The target is Regulator of ribonuclease activity B, from Gammaproteobacteria: MTWPNDADGDVMRRLQNAGFDFSKKYKVDFNIDFDHWPLDKSEVQRILSLYPTAEFINPDEEDRKNGITTGYVLLVFNSEVSYEYVIATQKSLSQEMSVIGGVCESWGVMHG

The starting binder is a nanobody, numbered sequentially along its chain: EVQLVESGGGLVQAGGSLRLSCVASGITKPSKYMAWYRQPPGNERDWVATILNDDEYYADSVKGRFTVSRDNAKNTLYLQMNSLEPEDTATYYCWDNDRRIWGQGTLVTVSS

Predicted complex (target, then binder):
Amino acid sequence: MTWPNDADGDVMRRLQNAGFDFSKKYKVDFNIDFDHWPLDKSEVQRILSLYPTAEFINPDEEDRKNGITTGYVLLVFNSEVSYEYVIATQKSLSQEMSVIGGVCESWGVMHG
Amino acid sequence: EVQLVESGGGLVQAGGSLRLSCVASGITKPSKYMAWYRQPPGNERDWVATILNDDEYYADSVKGRFTVSRDNAKNTLYLQMNSLEPEDTATYYCWDNDRRIWGQGTLVTVSS
């Protein structure tokens, strides 16, 4: 398989080199970062209306020591992992969350 | 071992009210993030309401009719359901997000 020379393609190559089985479904994590934190009640309601299993992760002490004062929203989907899927999902989540200052630019998967 | 047990379901006519309870056993500290879901016959499980910390959040379909609350002294989550409609017919499940556990469900049938 060949993938673009970008950050998401790099992850795909690392997975392939580790023997990842692209034909299986996994819990795929997507992180949505915000330009403000905490989110207010209407923003949390908006997220829960779209993604009721969303996790709201506050910055911890180590984050704060490193100058990170905002948390993030964690979404988990059950899916096969493909370059097309992760690109489309990050784009869709960014479009949905942009109205409340959110952007999705990272994802991950735990395998084996 | 932590378990969630729902109760309070039953048969009620449209326009009626029911109060569901979800008792958590085997816990030493209350979860901050708990929710109600429902699964209509032959359909997927849908989100109903969430308590996150001290704030309440609702699906649009139940807003203004349902109230989620809890009593931490009794380790109990409640769902007050008013102005019930036949579309509210479902098995209702309690979800503890912090511990990632479901209750067994309680059936609510709303007749027209």

The site comprises the target's helical K41, V44, Q45, L48 and S49, loop residues P52, T53, A54 and N58, and strand residues E55 and F56. All structures and binding effects here, however reasonable they look, are computed rather than measured. Each mutant carries substitutions in the binder and is compared with the parent, the best design so far.

Problem. What does Y33→F/D55→Y/Y57→W, in CDR1 and CDR2, do to the starting design?

Solution. Predicted affinity falls sharply, and the parent stays. Binder Y33 hydrogen-bonds to the backbone of target P52 and A54, while binder Y57 lies against the target helix at K41, V44, Q45 and L48. Phenylalanine lacks the hydroxyl and tryptophan may be too bulky, but the mutant has no reliable pose to check.

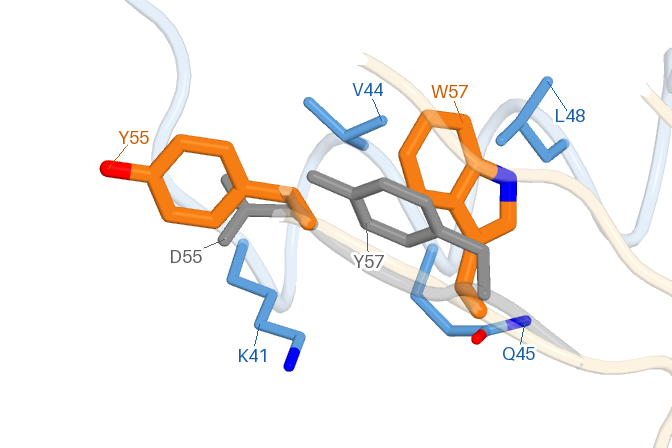
Y57→W/D55→Y on the parent's pose, with old side chains gray, new ones orange, and target K41, V44, Q45 and L48 blue. In every panel, a dashed line is a polar contact in that particular model; the text follows the consensus of the predictions, so the two can differ.

Problem. How does Y33→T/D54→E/R100→K, one substitution per CDR, fare?

Solution. Predicted affinity barely moves, so nothing is kept. Threonine loses the tyrosine's hydrogen bonds, perhaps offset by new ones: binder K32 reaches the backbone of target F56, and binder N97 switches from target E55 to the A54 backbone. Lysine preserves the salt bridge to target E55.

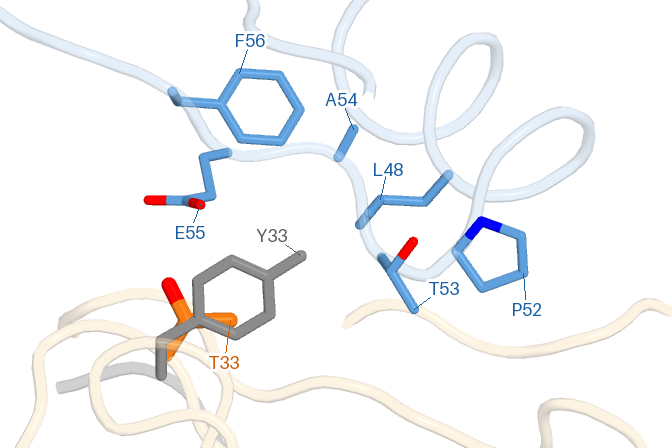
Y33→T beside target P52, A54 and F56.

Problem. What follows from L52→I/Y58→S/N97→H, in CDR2 and CDR3?

Solution. By the model, binding is about as likely as before, and the parent stays. Isoleucine still touches target F56, and histidine trades a hydrogen bond to target E55 for packing against T53 and E55. Binder position 58 bonds to target Q45 through its backbone, which serine also supplies.

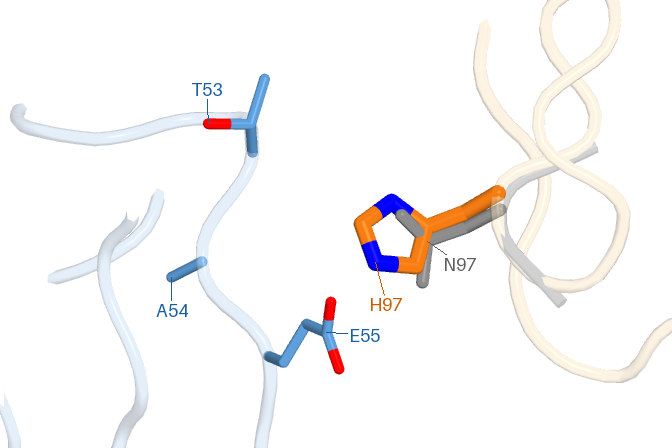
N97→H beside target T53, A54 and E55.

Problem. Does K32→R/Y57→F/R100→K, spanning all three CDRs, change anything?

Solution. This mutant is predicted to bind more tightly and becomes the parent. Binder F57 covers the same helical patch as tyrosine, K100 keeps the salt bridge to target E55, and binder R32 has no stable contact. Shedding the hydroxyl may suit the target's nonpolar V44 and L48, but the unchanged contacts single out no substitution.

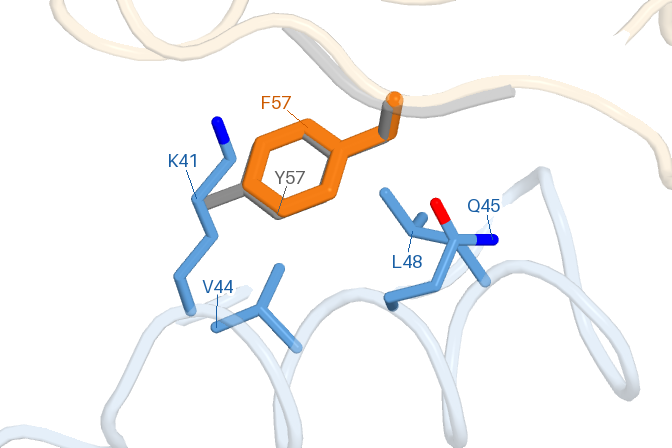
Y57→F against target K41, V44, Q45 and L48.

Problem. What is the effect of Y33→I/F57→L/Y58→R, in CDR1 and CDR2?

Solution. The model finds binding far less likely and settles on no pose, so the parent stands. Isoleucine cannot make tyrosine's hydrogen bonds to the target loop, and leucine may cover the helix less well than a flat ring.

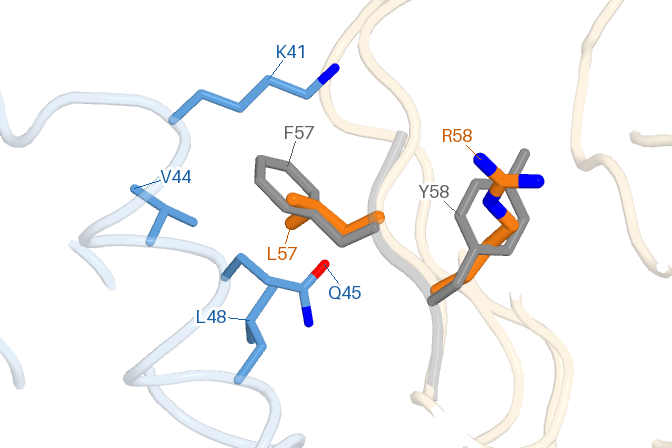
F57→L/Y58→R on the parent's pose, near target V44, Q45 and L48.

Problem. How does K29→R/D54→E/E56→T, in the same loops, compare?

Solution. Predicted affinity drops steeply, and the mutant is discarded. Binder positions 29 and 54 have no stable target contact before or after, and 56 only grazes target K41. Framework Y37 even gains packing against target P52, so the contacts do not explain the drop.

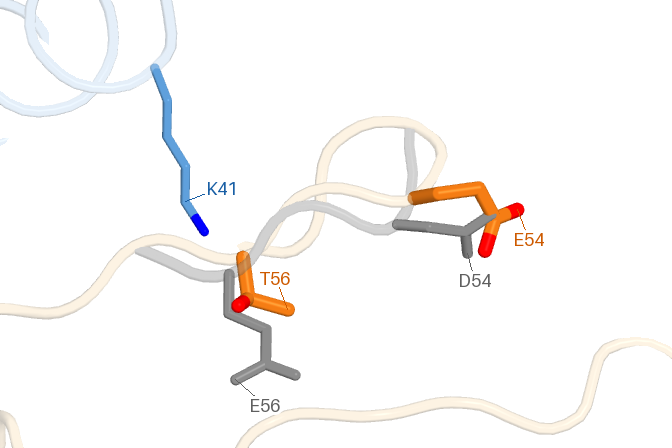
E56→T/D54→E with target K41.

Problem. And K29→R/N53→D/E56→T, which varies a neighbouring CDR2 position?

Solution. It is predicted to bind much more weakly and is also dropped. Binder positions 29 and 53 still lack stable contacts, and threonine brushes target K41 as glutamate does. Again the contacts offer no explanation.

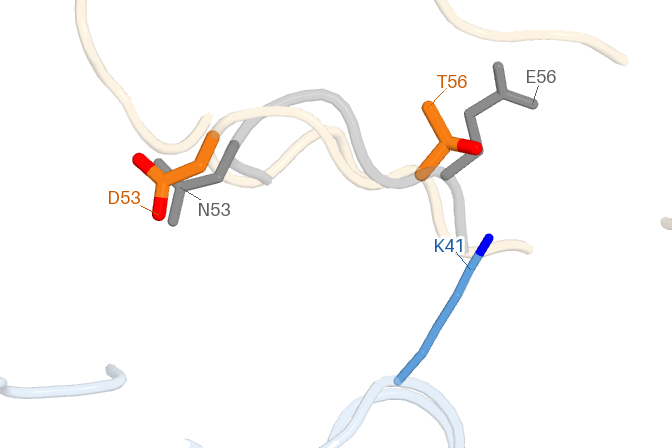
E56→T/N53→D with target K41.

Problem. What happens with E56→Y/F57→M/Y58→L, consecutive in CDR2?

Solution. Binding becomes far less likely by the model, and the parent remains. No dependable pose emerges. Flexible methionine may be a poor replacement for the ring against the target helix, though its neighbours change too.

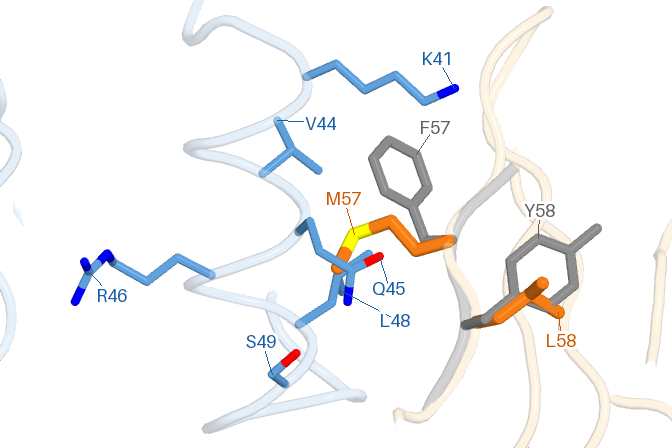
F57→M/Y58→L on the parent's pose, near target K41, V44, Q45 and L48.

Problem. Where does Y33→S/N53→D/E56→T, in CDR1 and CDR2, lead?

Solution. Predicted affinity rises, making this the new parent. Serine gives up tyrosine's hydrogen bonds, while binder N97 leaves target E55, bonds to the backbone of target T53 and A54, and packs against T53. A small residue at 33 may let CDR3 settle against that loop, as the earlier threonine also suggests. Since N53→D/E56→T fares badly alongside K29→R, either that arginine is harmful, serine outweighs a cost of the pair, or both.

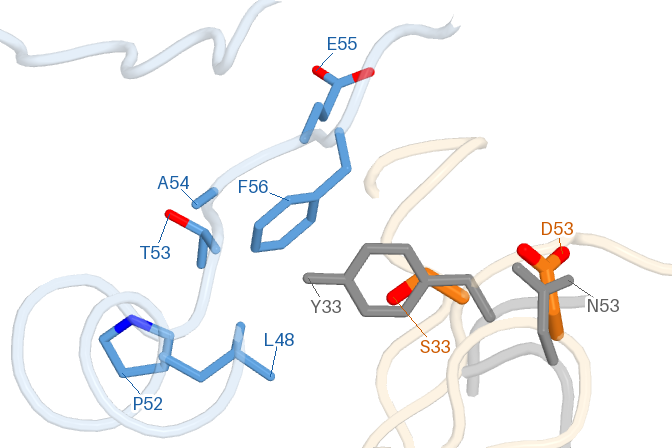
Y33→S/N53→D near target P52, T53, A54 and E55.

Problem. What does R32→L/F57→L/Y58→E, in CDR1 and CDR2, bring?

Solution. Predicted affinity falls a long way, and nothing carries forward. In the parent, binder R32 now hydrogen-bonds to the backbone of target F56, which a leucine side chain cannot do. The ring at binder position 57 also goes, but without a trustworthy pose neither loss can be assessed.

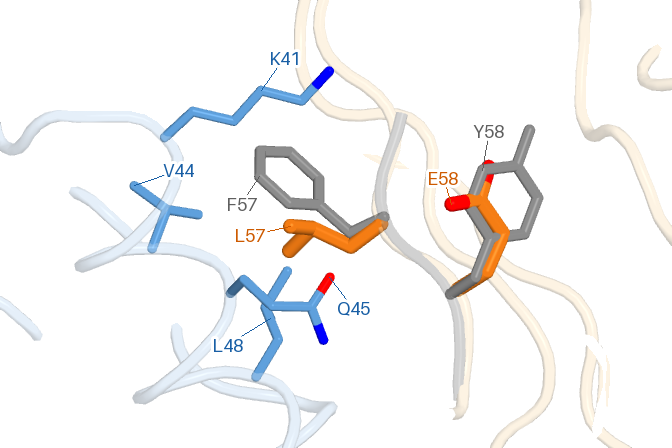
F57→L/Y58→E on the parent's pose, near target V44, Q45 and L48.

Problem. How does R32→Y/T50→S/Y58→H, also in CDR1 and CDR2, turn out?

Solution. Much weaker binding is predicted, so the parent stays. Tyrosine loses arginine's bond to target F56, and serine, lacking threonine's methyl group, scarcely reaches target L48. Histidine keeps the backbone bond to target Q45, making the other two the likelier causes.

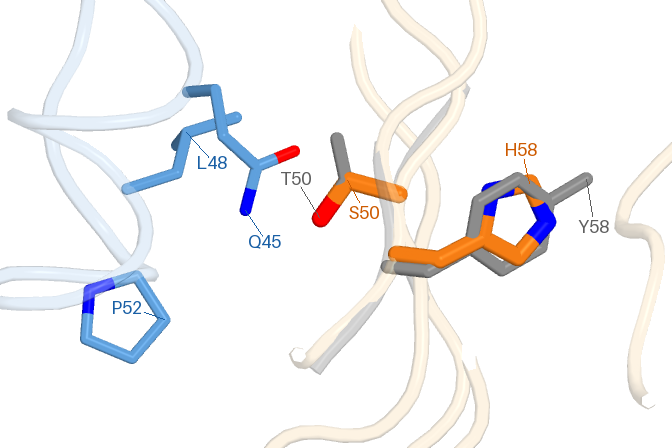
Y58→H/T50→S beside target Q45, L48 and P52.

Problem. What about L52→W/F57→R/K100→H, in CDR2 and CDR3?

Solution. This mutant is far less likely to bind, by the model, and is set aside. Its pose is uncertain. Tryptophan may crowd target F56, arginine brings charge near target K41, and mostly neutral histidine would probably lose the salt bridge to target E55.

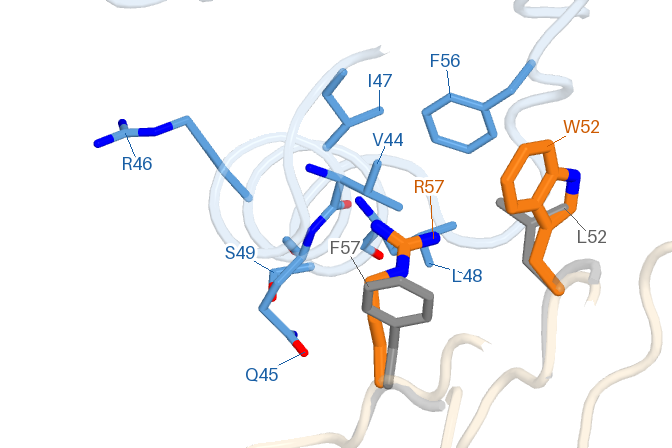
F57→R/L52→W on the parent's pose, near target V44, L48 and F56.

Problem. What comes of T50→L/T56→I/Y58→F, all in CDR2?

Solution. Predicted affinity plunges, leaving the parent in place. Binder T50 already rests against target L48, so leucine may not fit there, although no clear pose is available to confirm this.

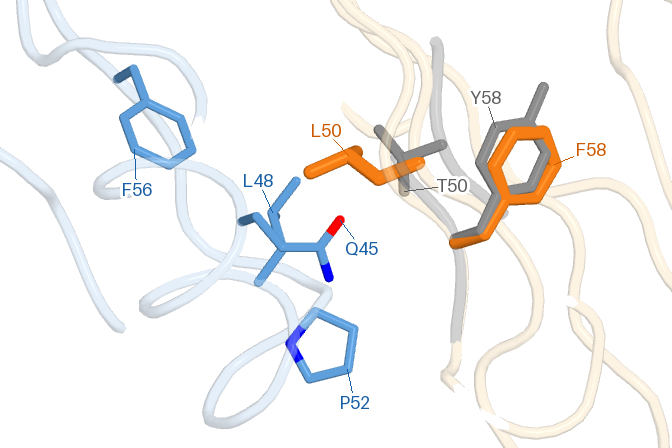
T50→L/Y58→F on the parent's pose, near target Q45, L48 and P52.

Problem. How does the binder respond to L52→Q/Y58→N/N97→E, in CDR2 and CDR3?

Solution. It is predicted to bind far more weakly, and the parent is retained. With no settled pose, the reasons are guesses: glutamine puts a polar group against target F56, and glutamate replaces the amide that bonds to the target loop with a negative charge near target E55.

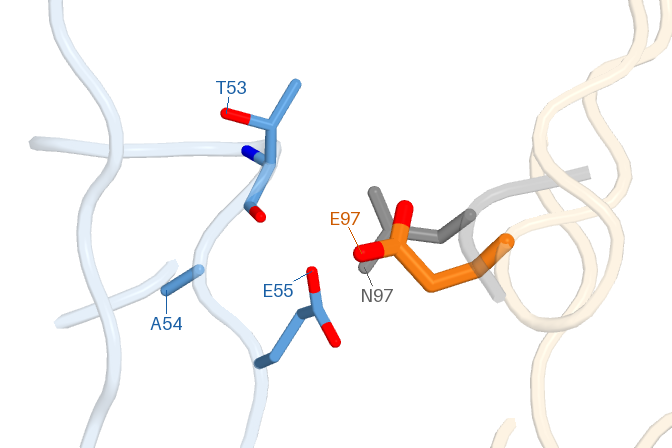
N97→E beside target T53, A54 and E55.

Problem. What results from R32→N/F57→E/Y58→D, in CDR1 and CDR2?

Solution. The modelled chance of binding falls greatly, and the mutant is dropped. It finds no convincing pose. Glutamate in place of the ring would set a charge against the target's nonpolar V44 and L48, and asparagine may be too short to reach the backbone of target F56.

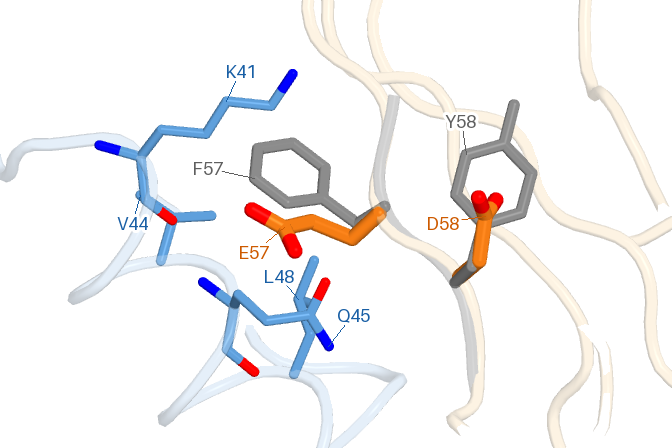
F57→E/Y58→D on the parent's pose, near target K41, V44, Q45 and L48.

Problem. How does L52→Y/F57→L/K100→E, in CDR2 and CDR3, perform?

Solution. Predicted affinity is far lower, so the parent holds. Glutamate likely turns the salt bridge with target E55 into repulsion, while the side chains facing target F56 and the helix both change. No reliable pose separates these effects.

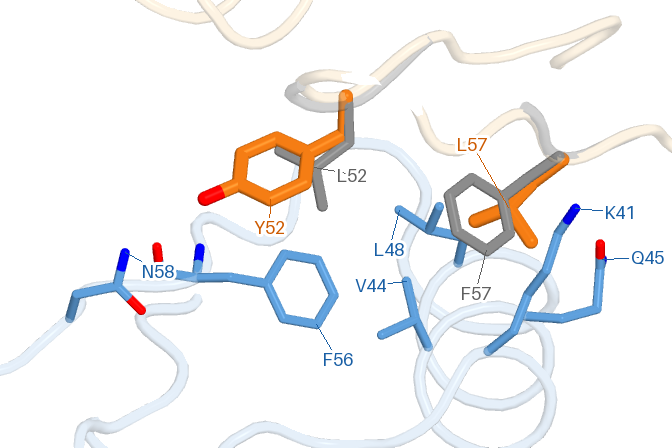
F57→L/L52→Y on the parent's pose, near target V44, L48, F56 and N58.

The best design carries K32→R/Y33→S/N53→D/E56→T/Y57→F/R100→K and is predicted to bind far more tightly than the start, with a confidently modelled interface: EVQLVESGGGLVQAGGSLRLSCVASGITKPSRSMAWYRQPPGNERDWVATILDDDTFYADSVKGRFTVSRDNAKNTLYLQMNSLEPEDTATYYCWDNDRKIWGQGTLVTVSS

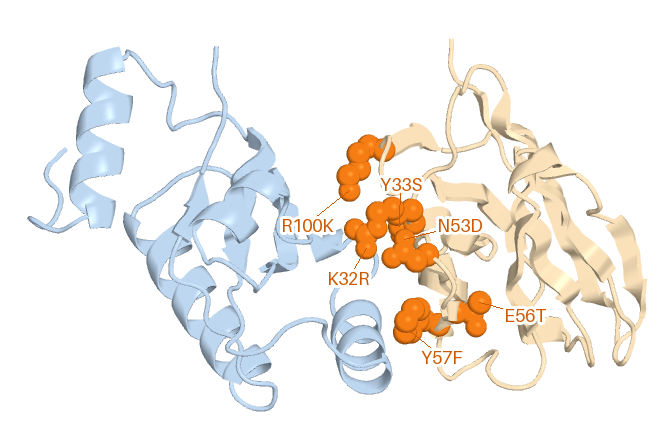
The final complex, with the target pale blue, the binder pale orange and side chains that differ from the start as orange spheres.

Against this target, the predictions favor phenylalanine, or else tyrosine, at binder position 57 to cover the helix, with binder T50 and framework W47 against target L48. Leucine or isoleucine at binder position 52 suits target F56, and lysine or arginine at 100 pairs with target E55. Binder R32 and N97 hydrogen-bond to the target backbone, apparently helped by a small residue at 33. Binder position 58 holds target Q45 through its main chain and accepts tyrosine or serine.

The predictions disfavor mutants with aliphatic, charged or oversized residues at binder position 57, a resized side chain at 50, lost positive charge at 100, or arginine at 29. Each of these comes with other substitutions, so its individual cost remains an inference.